Fitting a nanobody to a helical patch on HypA

The chemical problem at this site is how to cover a surface that mixes greasy and polar groups. The target is the hydrogenase maturation factor HypA from Gemmatimonadota, and the patch is mostly helical, with phenylalanine, leucine and valine side chains lying among serines, a glutamine and glutamates. A binder has to shield the hydrocarbon from water without leaving polar groups stranded.

The target sequence is: MHELSLALQIREICERELEKLPESRLTALGVEVGAFSAVEVETLSFCLQVVMSERFDGVRCEVIRQPGTAACSSCGLQFEVTQAPFECPSCGALARGVSGGDSLQVSYIEVESER

The starting nanobody is: QVQLQESGGGLVQPGGSLRLSCIASGRTDEVNGVGWFRQVPGKERTFVSGIELESDSTYYVNSVKGRFTISRDRAKNTVYLQMNSLKPEDTAVYYCAAFSLEKYKLYWGQGTQVTVSS

Numbering runs sequentially along each chain, with no antibody scheme. All structures and binding effects here are computed, and only experiments could confirm them.

At the start, binder framework residues F37 and F47 cover target M1 and target E42, T43 and F46, respectively, while binder K65 forms a salt bridge with target E42. In CDR2, E52 and Y59 lie along the target helix that carries F46. In CDR3, F99 reaches target M1, L4, F46, C47 and V50, and L101 meets target V50, V51 and E54. Every replacement below is in the binder, and each mutant is compared with the working design, meaning the best one so far.

For this binder, G50S is predicted to hinder binding severely. Glycine 50, in CDR2, only grazes target F46, and with serine there the complex cannot be modelled reliably. Serine is a small addition, so the likely reading is that the target's ring leaves almost no spare room.

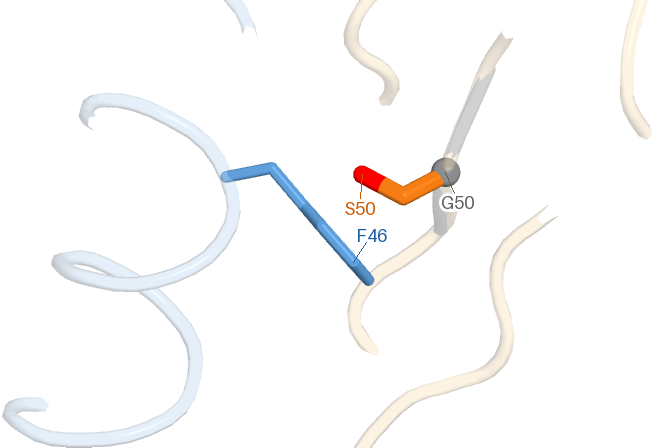
G50S laid onto the earlier design's pose near target F46, with the old side chain gray, the new one orange and target residues blue. These views use one predicted model apiece and draw its polar contacts as dashes; the discussion ignores those that don't recur across predictions.

Introducing G33K sharply lowers the predicted affinity. This CDR1 glycine lightly touches target F46 and V50, whereas the lysine mutant has no trustworthy binding geometry. A long, charged side chain is probably hard to accommodate beside those hydrophobic groups.

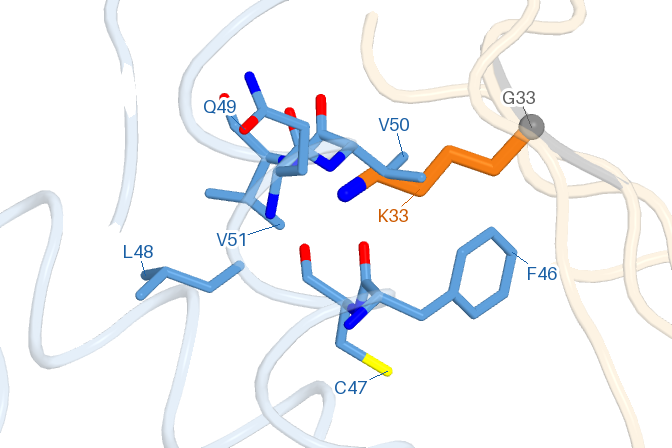
G33K laid onto the earlier design's pose, with target residues F46 through V51.

Y59N, compared with the working design, is predicted to reduce affinity. The CDR2 tyrosine rests against target S45, F46 and Q49, and asparagine keeps only the first two. Binder S57 picks up Q49, V61 reaches target E42 and Y104 reaches target L8, while F37 loses target M1. The new contacts apparently cannot make up for a broad ring.

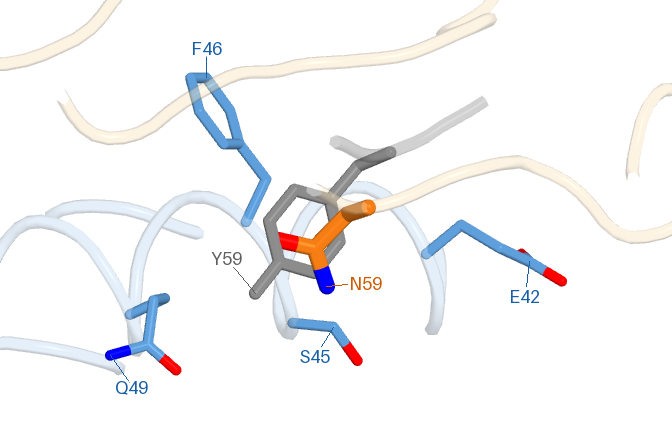
Y59N with target E42, S45, F46 and Q49.

With G35W, modelled binding is greatly diminished. Glycine 35 of CDR1 also brushes target F46, and tryptophan leaves no credible complex. Aromatic rings can pair well, but only if there is space, which seems to be lacking here.

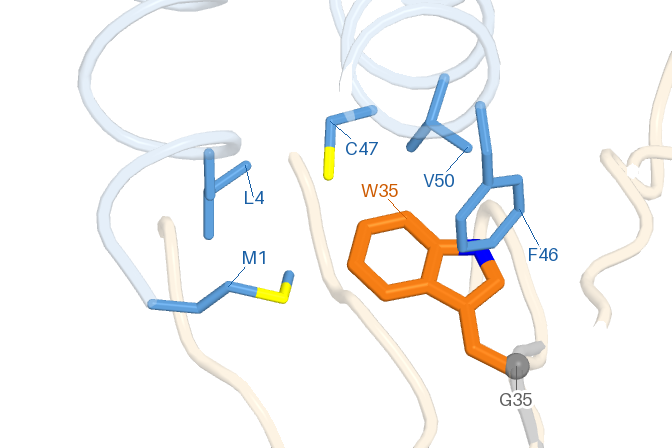
G35W laid onto the earlier design's pose, with target M1, L4, F46, C47 and V50.

V34A is expected to hinder binding. Both valine and alanine at this CDR1 position just skim target F46, and the mutant even adds contacts from binder Y104 to target L8 and binder L106 to target M1. The contacts do not explain the loss, though valine may help support the nanobody's own fold.

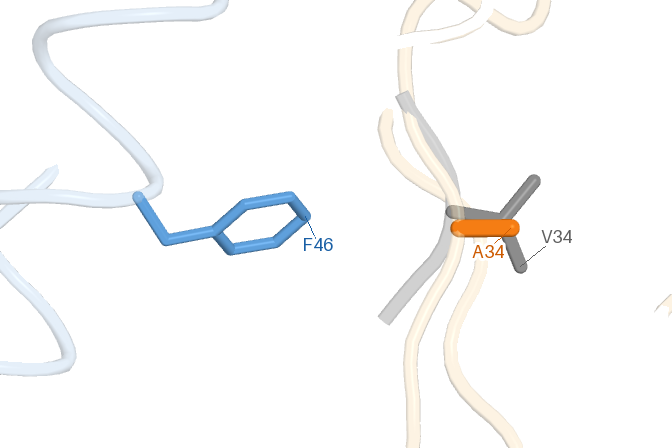
V34A with target F46.

Putting G33M into the binder lowers its predicted affinity by a wide margin. The glycine's light contact with target F46 and V50 gives way to a complex that cannot be placed with confidence. Methionine is uncharged and hydrophobic, yet fares like lysine, which points to bulk or the loss of glycine's flexibility more than to charge.

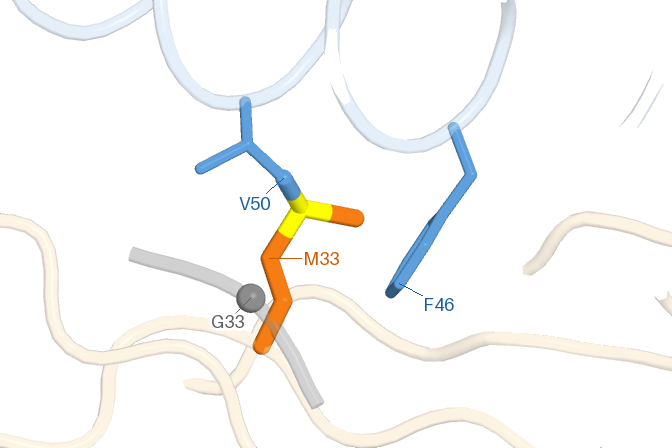
G33M with target F46 and V50.

Y59F is predicted to enhance affinity and becomes the working design. Phenylalanine covers the same target residues as tyrosine: S45, F46 and Q49. Since only the hydroxyl is removed, a reasonable inference is that the ring does the useful work, while the hydroxyl costs more to take out of water than it earns back.

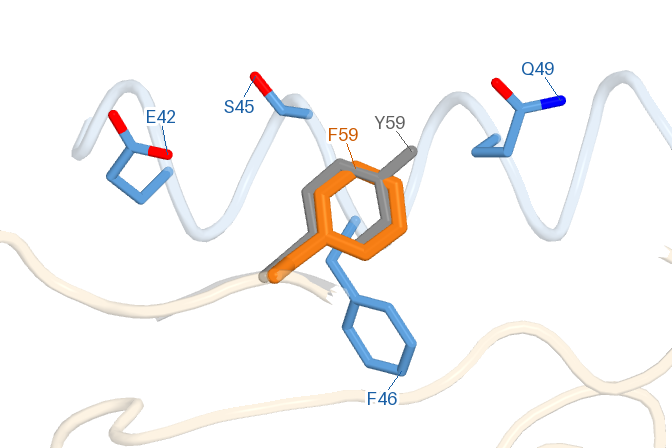
Y59F with target E42, S45, F46 and Q49.

Next is E52R, and computed binding falls steeply. The CDR2 glutamate lies against target Q49, V50 and S53, but arginine yields no dependable arrangement of the two proteins. Size and charge change together, so either could be responsible.

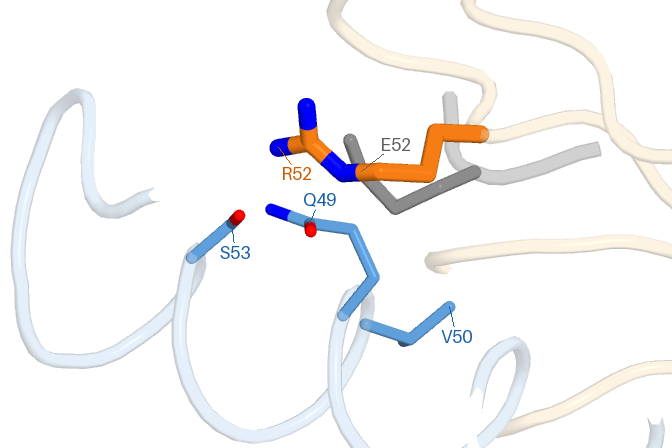
E52R with target Q49, V50 and S53.

For this binder, E52S is predicted to hinder binding. Serine makes only glancing contact with target F46, Q49 and V50. Binder E54 now meets target S53 and is no longer close to the like-charged target D57, while binder F99 gains target V50 and loses L4. Relieving that repulsion is seemingly not enough to offset the shorter reach at position 52.

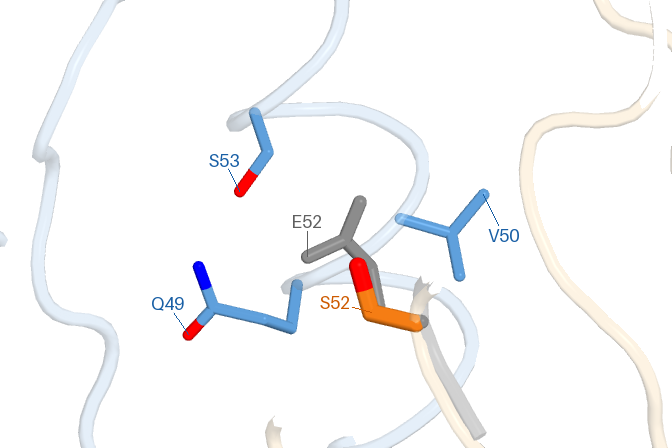
E52S with target Q49, V50 and S53.

Introducing I51F lowers the expected affinity. Either side chain at this CDR2 position has only marginal contact with target F46, and the mutant gains a hydrogen bond from binder E52 to target S53. Nothing in these contacts accounts for the decline, although the larger ring might disturb the binder's internal packing.

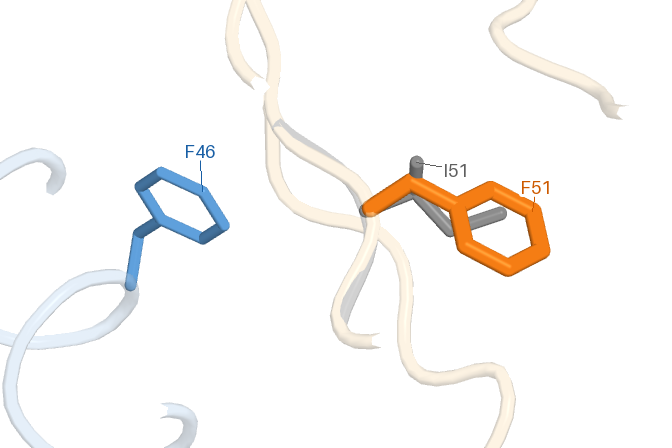
I51F with target F46.

F59L, relative to the working design, is predicted to reduce affinity greatly. Leucine holds on to target S45 and F46 but misses Q49, and binder E52 loses Q49 too. Added contacts from binder F99 to target C47 and binder L106 to target M1 do not rescue it. Being hydrophobic appears insufficient at position 59.

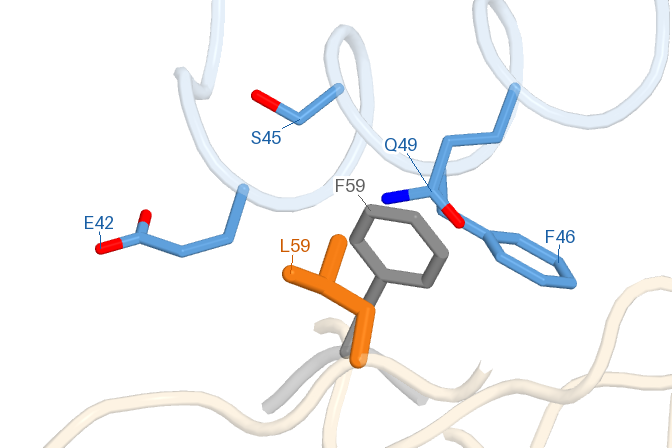
F59L with target E42, S45, F46 and Q49.

With G33P, modelled binding is heavily diminished. No convincing complex emerges to replace the one in which glycine sits lightly against target F46 and V50. Proline is compact, but it still adds atoms and restricts the backbone. Three very different replacements now suggest that position 33 needs glycine's small size, its conformational freedom, or both.

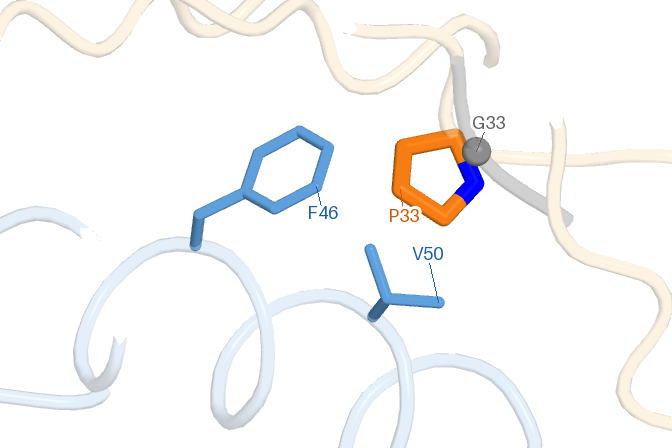
G33P with target F46 and V50.

F59M is expected to hinder binding badly. Methionine reaches target S45, F46 and Q49 just as phenylalanine does, and binder V61, F99 and L106 gain target E42, V50 and M1, respectively. The contacts alone therefore give no explanation. Taken with asparagine and leucine, the result suggests that a flat, rigid ring fits this surface in a way other shapes cannot.

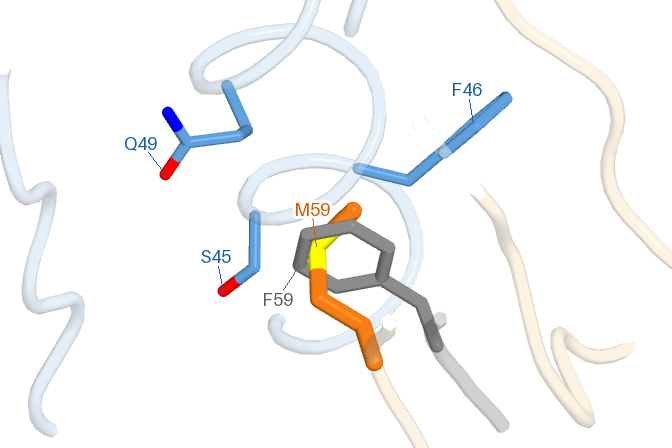
F59M with target S45, F46 and Q49.

Bringing in E52N lowers the predicted affinity. Asparagine stays against target Q49 and V50 and forms hydrogen bonds with Q49 and S53. Binder F99 also gains target C47, and binder E54 is no longer near target D57. All this looks attractive, so the contacts leave the result unexplained. Glutamate's length or charge may matter, and a new hydrogen bond only pays if it improves on those made with water.

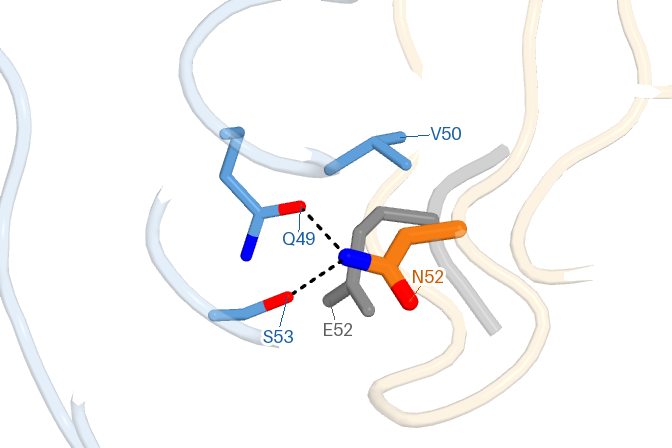
E52N with target Q49, V50 and S53.

G50E is predicted to reduce affinity drastically. Where glycine skims target F46, glutamate leaves the binding geometry unresolved. It presumably adds the cost of burying a charge to the crowding already suspected with serine.

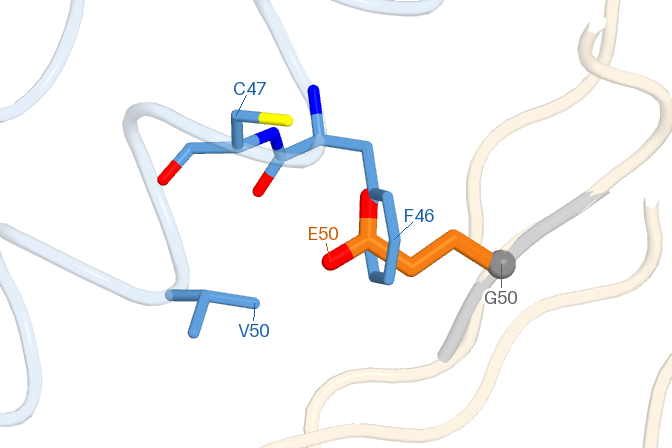
G50E laid onto the earlier design's pose, with target F46, C47 and V50.

Under G50R, computed binding is also far weaker. Again, no reliable complex replaces the glycine's close approach to target F46. With neutral, negative and positive side chains all faring poorly, lack of room is the simplest shared explanation.

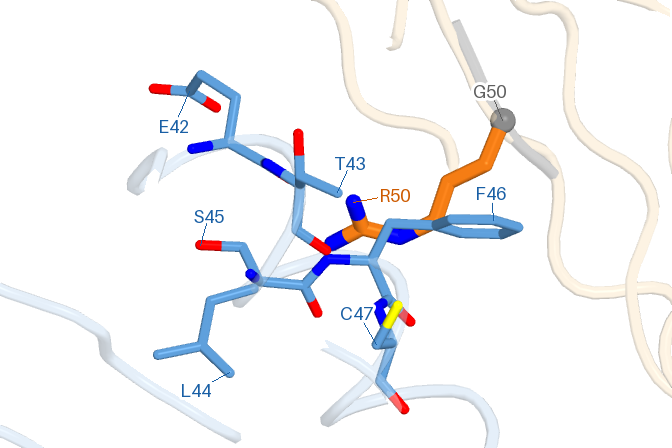
G50R laid onto the earlier design's pose, with target residues E42 through C47.

For this binder, L101V is predicted to help binding, and it joins Y59F in the working design. Valine keeps this CDR3 position in contact with target V50, V51 and E54, and binder N32 now reaches target E54 as well. The shorter hydrophobic side chain may let the neighbouring CDR1 settle closer without giving up any partner.

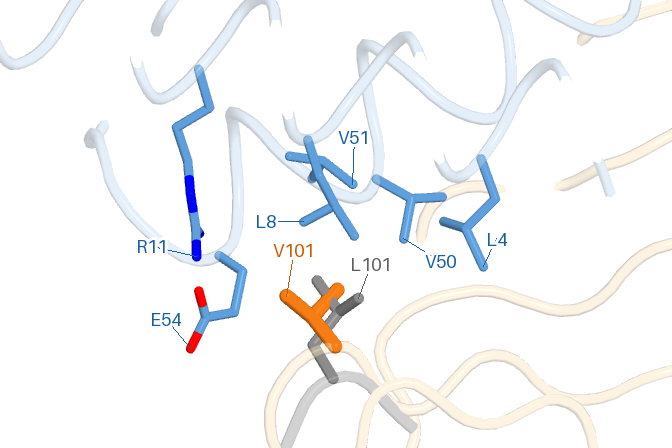
L101V with target L4, L8, R11, V50, V51 and E54.

Introducing E52R, this time alongside V101, strongly lowers the predicted affinity. Arginine does lie against target Q49, V50 and S53 in this model, but it lacks the hydrogen bond that glutamate makes to S53 in the working design, and binder N32 loses target E54. The larger, positive side chain seems to reach the same residues while fitting them less well.

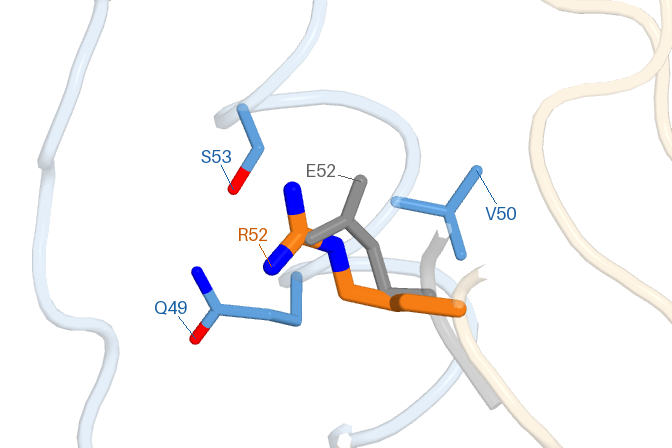
E52R with target Q49, V50 and S53.

L106V, compared with the working design, is predicted to enhance affinity and is carried forward. The CDR3 leucine rests on target M1, whereas valine leaves M1 and only grazes target L4. Less contact does not readily explain a gain, although a smaller, beta-branched residue might ease crowding or steady the loop.

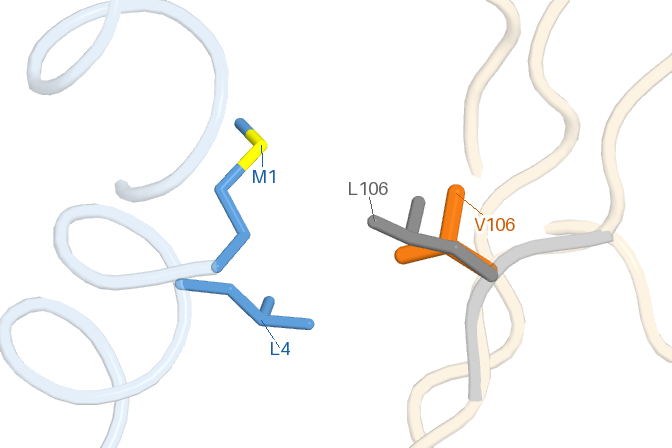
L106V with target M1 and L4.

The best design overall combines Y59F, L101V and L106V. It is predicted to bind far better than the starting nanobody, and its interface is modelled with confidence.

Its sequence is: QVQLQESGGGLVQPGGSLRLSCIASGRTDEVNGVGWFRQVPGKERTFVSGIELESDSTFYVNSVKGRFTISRDRAKNTVYLQMNSLKPEDTAVYYCAAFSVEKYKVYWGQGTQVTVSS

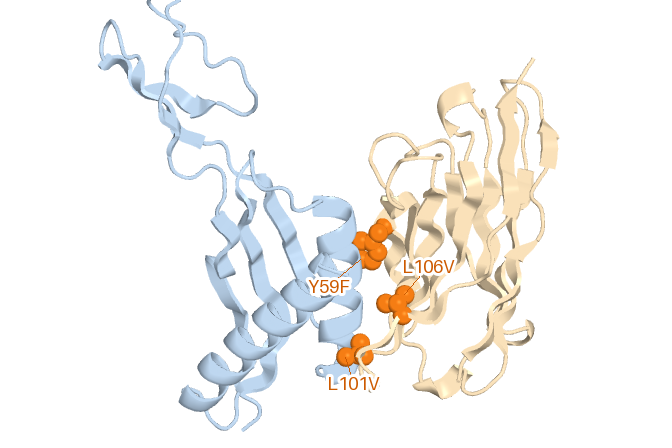
The whole final complex, with the target pale blue, the binder pale orange and side chains that differ from the start as orange spheres.

The predictions favor a binder that surrounds target F46 with aromatic rings and leaves it room. Binder F47, F59 and F99 all touch that residue, with F37 covering target M1 and Y104 covering target L4 and L8. Of these, only position 59 is varied, and it prefers phenylalanine to tyrosine, with the non-aromatic options all doing poorly. Position 52 is best as glutamate, lying along target Q49 and V50 and hydrogen bonding to S53. In CDR3, valine is favored over leucine both at 101, against target V50, V51 and E54, and at 106, near target L4.

Above all, the models argue against adding side chains at binder glycines 33, 35 and 50, putting arginine at 52, or giving up the ring at 59. They also favor keeping V34 and I51. Light contact with this target does not mean there is space to fill, and extra contacts do not guarantee stronger predicted binding.